How does a protein grip a surface made largely of small and aliphatic side chains? This site, on a periplasmic protein from Neisseria sp. 3986, offers a helical face of alanine, isoleucine and leucine beside a stretch of loop and strand. A binder has to cover that nonpolar surface while accommodating the amides, positive charges and exposed backbone scattered across it.

The target sequence is: MKKTFTALLISAAAASPLAMAKDVNIAENTSGLPAAQVENIARAAMALGAKEPLVIQKSADGVRISGSDSAVCQVKLSQDANPKILNVSCKK

The starting binder is a nanobody: QVQLAETGGGLVQPGGARTLSCAASESDFINIIMGWYRQAPGKPRELVAEIALNGRINYGDSLKGRFTISRDNAANTVNLQMNNLAPEDTALYYCNALILVRGDLRDYWGQGTQVTVSS

The predicted pose of the binder on its target:
């Protein structure tokens, strides 16, 4: 009896060889978003002017990020079962 | 798929200057942050400079005003002008971008370009 083996080619997922996200001080997070998205949203808010510590809260159409310096960023999310980011904007 | 292409690395004498460039491969997305990090052997990776879509700039603490970042939004390119280079600036320099692609905010890294300052 000869056994036939099917070789399964497993492709390694392309990943960044150096995942070096900047640590962010978040005092409160009630957004309910996955941790990776929260980290990236926080980085965007800081780059656009918000200062740590950040407060991240649900809003009617997404998430609001408040910095210690009165900067406020809004992240608009789609209203489906898998929310997508529609817009990121910040005001002082 | 977004890819970051770094250019401008190489060997430079102390006191010299060098410009690093990084270009994003696609233009139908929103590039929120572009910037540069560096890592010398045996040291943690550190921020060199970053520039946000609204023009805000953040420099790493160790640069003492010797580096200047700029971005060309039409070309999806960020440039790092490095002046008065010293041996302590020897490192692998990585382009980094935080990009909104089809509703997902994602972190992208280049493969790195080596800058070597030799006496």

All structures and binding outcomes here are computed predictions, not measurements. Residues are numbered sequentially along each chain, without an antibody scheme.

At the outset, the nanobody's CDR1 and CDR2 loops meet target A44, A47, L48 and G49, while CDR3 reaches N40, I41, R43, K84 and I85. Each candidate is made from, and compared with, the best design so far, called the baseline.

What happens with N54->I, given that binder N54 rests against target L48 and hydrogen bonds to its backbone? The edit is computed to be neutral and is not kept. The pose shifts, and I54 lies against target A47 and L48, so added nonpolar contact may offset the lost hydrogen bond.

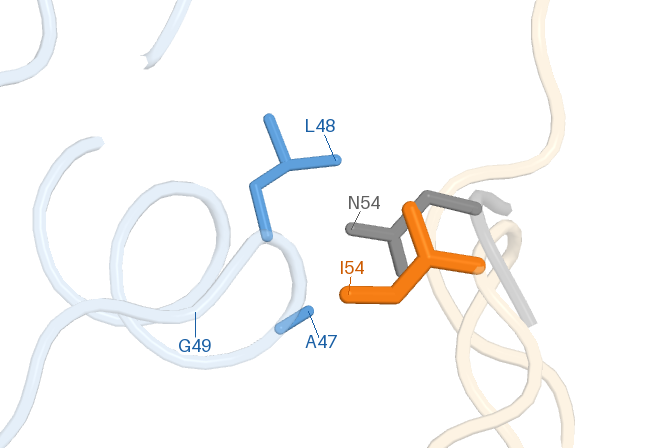
Binder N54->I beside target A47, L48 and G49, with the old side chain gray, the new one orange and target residues blue. These views use one predicted model apiece and draw its polar contacts as dashes; only those that persist from model to model count as bonds in the text.

Does R106->S matter, when binder R106 only grazes target N40? It is computed to make little difference, and the baseline stays. Serine grazes N40 too. The salt bridge from binder D104 to target K84 disappears, which suggests that this pairing contributes little.

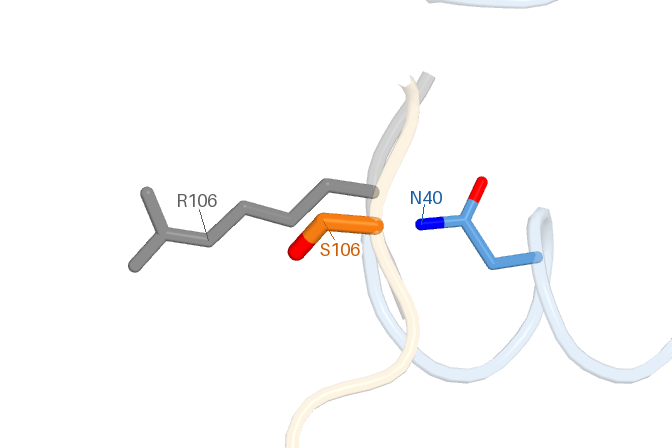
Binder R106->S near target N40.

How does L105->H fare? Binder L105 nestles against target N40, I41 and I85, and its backbone hydrogen bonds to N40. This candidate is computed to be strongly unfavorable. No reliable pose emerges, but a polar, flat imidazole is plausibly a poor match for the target's isoleucines.

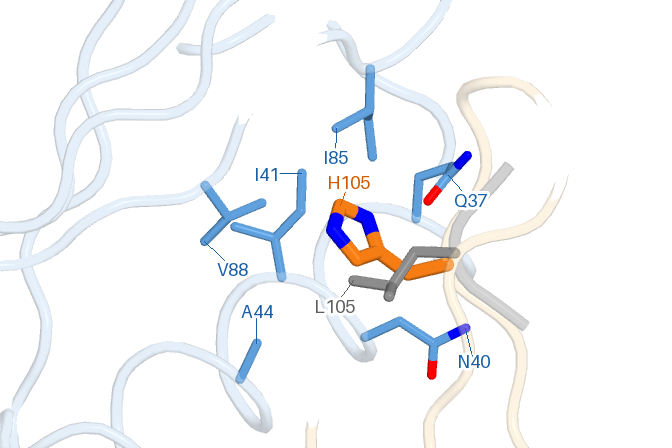
Binder L105->H, laid onto the baseline pose, among target Q37, N40, I41, A44, I85 and V88.

What if I33->V, N54->S and G103->Y come together? Binder I33 touches target A47, N54 hydrogen bonds to L48, and G103 pairs backbone to backbone with I85. The combination is computed to be about even with the baseline and is set aside. The nanobody adopts a different pose, with V33 and S54 scarcely reaching their partners. Y103 lies against target Q37, I41, L77 and I85, and its backbone bonds to N40. Gains and losses may cancel, though the edits cannot be judged separately.

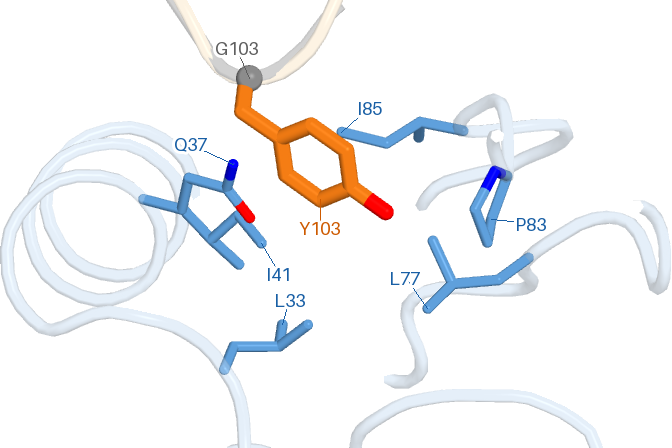
Binder G103->Y, with the old binder laid onto the new pose, near target L33, Q37, I41, L77, P83 and I85.

Binder L100 leans on target I85, so what does L100->F do? The result is computed to be highly unfavorable, and the candidate cannot be placed with confidence. Both side chains are hydrophobic, so the likely difficulty is the size and rigidity of the ring.

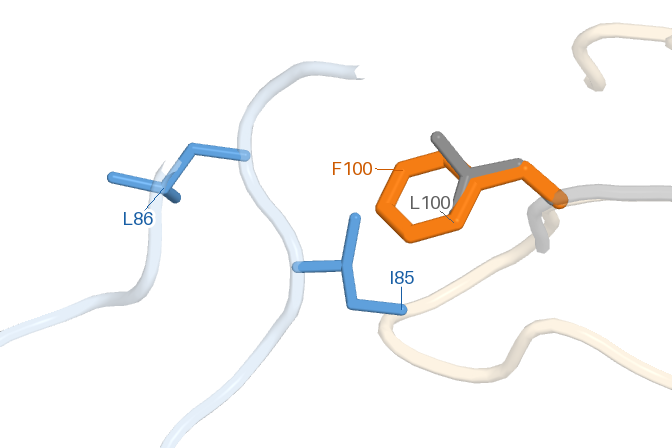
Binder L100->F, laid onto the baseline pose, beside target I85 and L86.

What about L105->I, an isomer swap where the binder's leucine meets target N40, I41 and I85? This edit is computed to be unfavorable, though less so than histidine. I105 retains the backbone bond to N40 and still touches N40 and I85, but it loses I41, and the bridge from binder D104 to target K84 also goes. Branching closer to the backbone probably leaves the side chain short of I41.

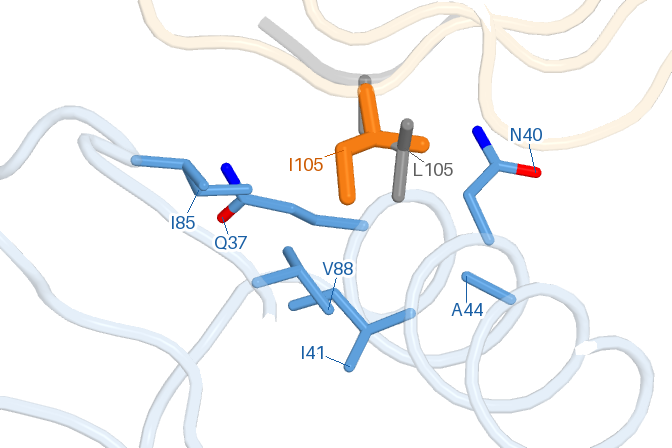
Binder L105->I among target Q37, N40, I41, A44, I85 and V88.

How does the same swap play out as L98->I, where binder L98 sits against target N40 and A44? It is computed to be strongly unfavorable, with no dependable pose to inspect. Alanine's tiny side chain lets a partner come close to the helix, and that fit may depend on leucine's particular shape.

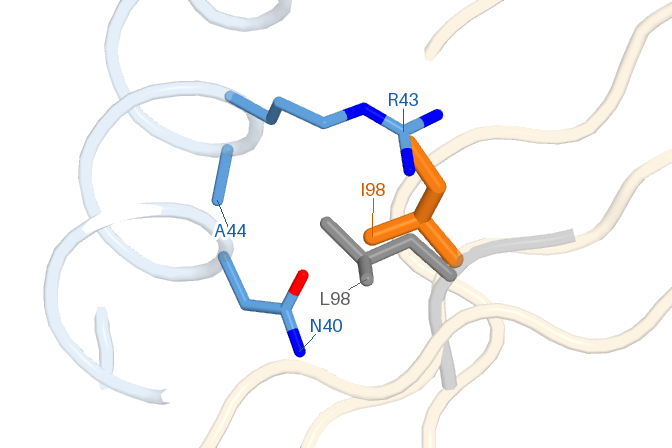
Binder L98->I, laid onto the baseline pose, facing target N40, R43 and A44.

What follows from G103->S, at the binder glycine whose backbone pairs with that of target I85? The edit is computed to be very unfavorable, and the binding geometry becomes uncertain. Glycine may allow a backbone conformation that this pairing needs. Tyrosine is tolerated here in the earlier candidate, but alongside other edits and in a different pose without that bond.

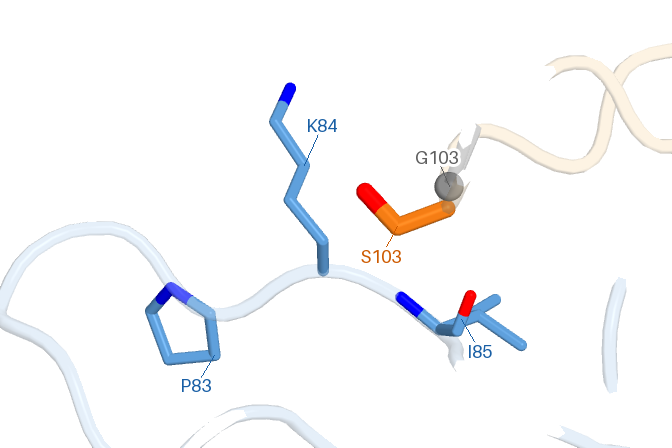
Binder G103->S, laid onto the baseline pose, near target P83, K84 and I85.

And L98->T, which puts a smaller, polar residue where the binder's leucine meets target N40 and A44? This candidate is computed to be highly unfavorable and yields no trustworthy pose. Threonine, like isoleucine, branches at its beta carbon, so both results fit a need for leucine's bulk farther from the backbone.

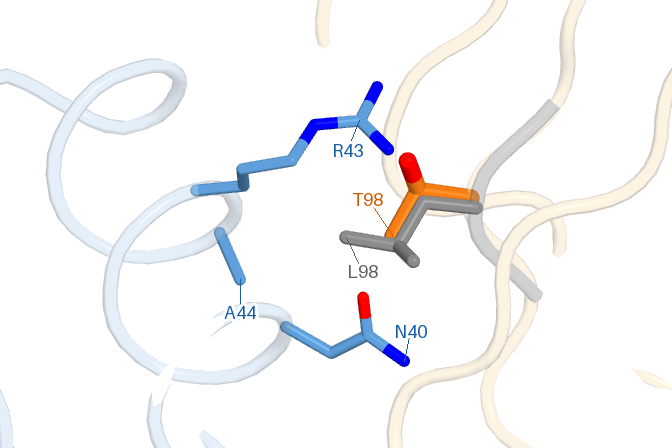
Binder L98->T, laid onto the baseline pose, facing target N40, R43 and A44.

What does G103->K bring to the binder's backbone pairing with target I85? Lysine is computed to be strongly unfavorable, and no convincing pose results. Its charge might repel target K84, but uncharged serine also does badly, so the loss of glycine's compactness or flexibility is the simpler inference.

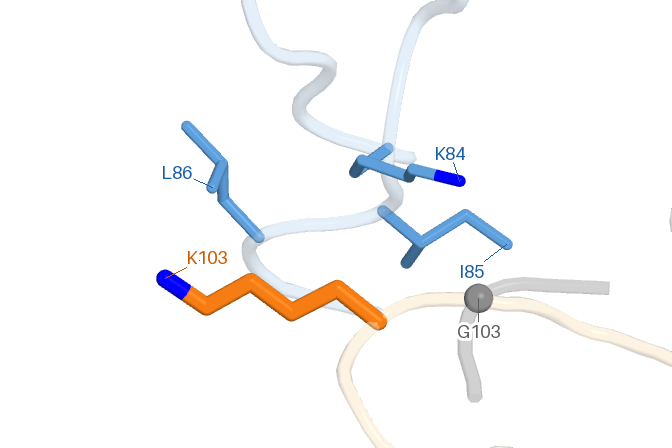
Binder G103->K near target K84, I85 and L86.

Binder D107 forms a salt bridge with target R43; what comes of D107->Y? The edit is computed to be favorable, and this candidate becomes the baseline. Y107 lies against target M20, N40 and R43. An aromatic ring can cover the broad surfaces of arginine and asparagine, which may be worth more than an ion pair competing with water.

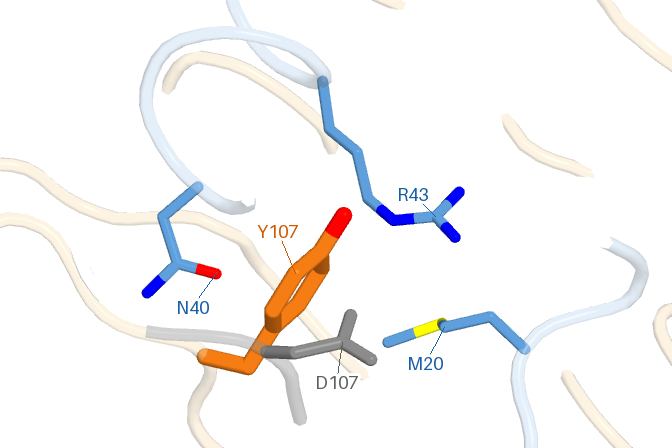
Binder D107->Y against target M20, N40 and R43.

Does I99->L change anything, given that binder I99 has no lasting contact with the target? It is computed to be neutral and is not carried forward. L99 makes no stable contact either. A contact between binder R45 and target L18 drops out at no apparent cost.

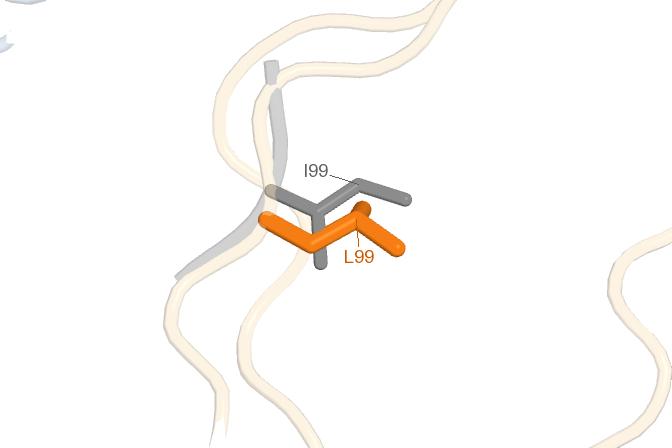
Binder I99->L, with no target residue close enough to draw.

How do L53->I, I57->T and D104->L act together? Binder L53 brushes target L48, I57 has no consistent partner, and D104 makes the salt bridge to K84. The set is computed to leave matters about the same, so the baseline stands. I53 still brushes L48, T57 remains unengaged, and L104 just reaches target Q37, while binder R45 leaves target L18. Again the K84 bridge looks dispensable.

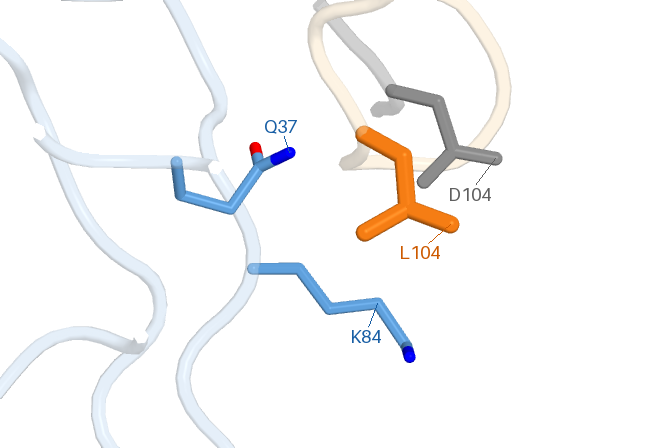
Binder D104->L near target Q37 and K84.

What if D104->L is instead joined by R56->N and R102->G? In the baseline, binder D104 pairs with target K84, R56 rests on G49, and R102 skims K84. This combination is computed to be favorable, and all three edits enter the baseline. In a shifted pose, N56 hydrogen bonds to the backbone of target A47 and L104 settles against Q37. G102 has no regular contact, and binder R45 loses target L18. The new contacts may help, as may removing an arginine near K84, but no single edit can take the credit.

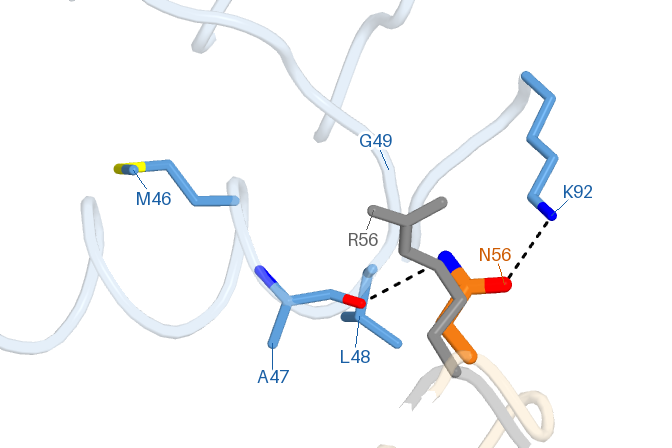
Binder R56->N near target M46, A47, L48, G49 and K92.

What does L53->I do alone, with binder L53 only brushing target L48? Its effect is computed to be negligible, and leucine stays. I53 touches L48 just as lightly, while binder I32 loses its contact with that residue. Position 53 seems too peripheral for branching to matter.

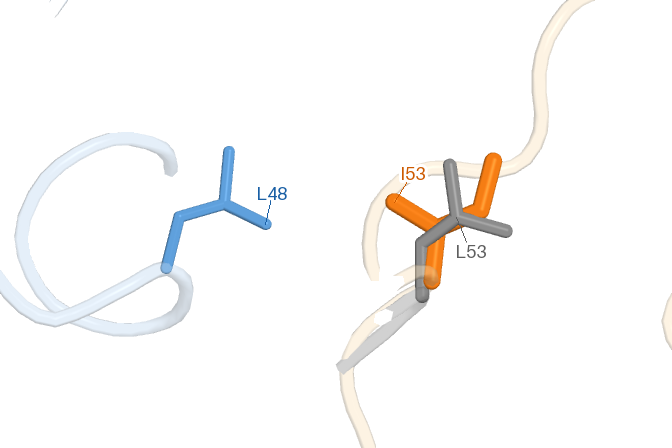
Binder L53->I beside target L48.

Binder G102 has no persistent target contact, so how does G102->I turn out? It is computed to be unfavorable, and glycine is retained. I102 finds no partner either, so contacts do not explain the result. A bulky, branched residue might restrict the CDR3 loop next to G103.

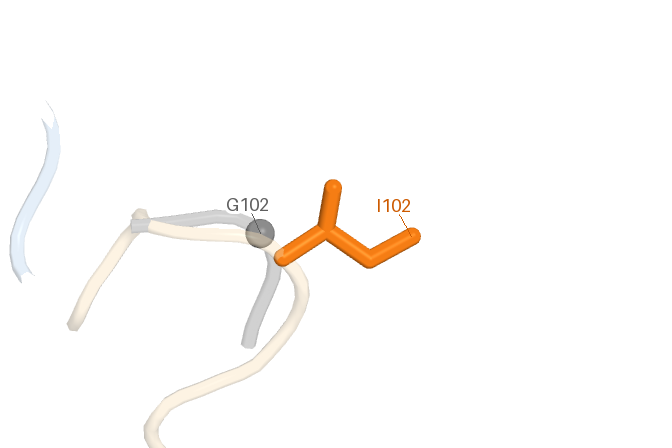
Binder G102->I, with the old binder laid onto the new pose and no target residue close enough to draw.

What of N31->A in CDR1, where binder N31 likewise has no persistent target contact? This edit is computed to be favorable and joins the baseline. The pose shifts, although A31 makes no stable contact itself. Direct contacts offer no explanation; an effect on how CDR1 presents the neighboring I32 and I33 is one possibility.

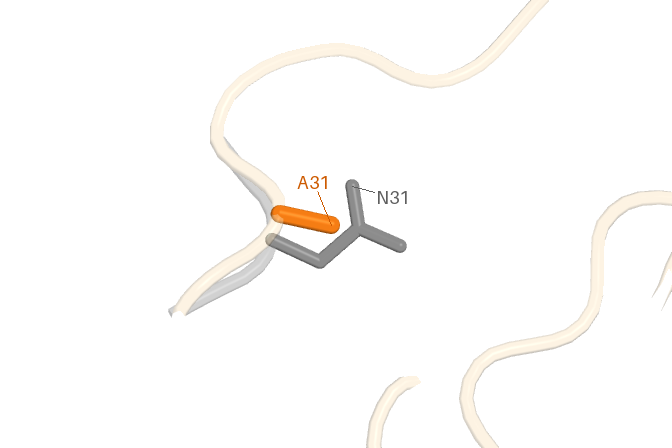
Binder N31->A, with no target residue close enough to draw.

The best design overall carries N31->A, R56->N, R102->G, D104->L and D107->Y. It is computed to be far more favorable than the start, with a confidently predicted interface.

Its sequence is: QVQLAETGGGLVQPGGARTLSCAASESDFIAIIMGWYRQAPGKPRELVAEIALNGNINYGDSLKGRFTISRDNAANTVNLQMNNLAPEDTALYYCNALILVGGLLRYYWGQGTQVTVSS

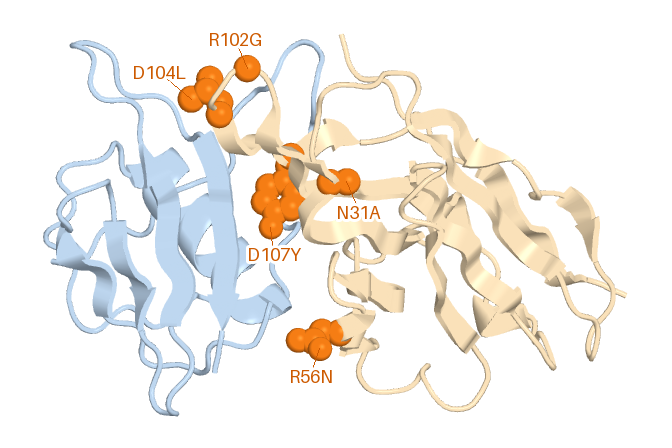
The final complex, with the target pale blue, the binder pale orange and side chains that differ from the start as orange spheres.

So what does this target want from a binder? The predictions favor a closely fitted CDR3, with leucine at 98 against target N40 and A44, at 100 against I85, and at 105 against N40, I41 and I85. Backbone hydrogen bonds accompany this packing, from binder G103 to target I85 and from L105 to Q37 and N40. At binder 107, they prefer tyrosine lying on target N40 and R43 to an acid paired with R43.

Around that core, the favored design sets nonpolar binder I32, I33 and A52 against target A44, A47 and L48. Asparagines at binder 54 and 56 bond to the target's backbone, though 54 tolerates substitution. Binder N56, G102 and L104, the last resting on target Q37, are supported as a group, while A31 seems to help indirectly.

The predictions argue against beta-branched residues at binder 98, 102 and 105, histidine at 105, phenylalanine at 100, and serine or lysine at 103. They favor preserving side-chain shape and loop freedom over preserving the salt bridges to target R43 and K84.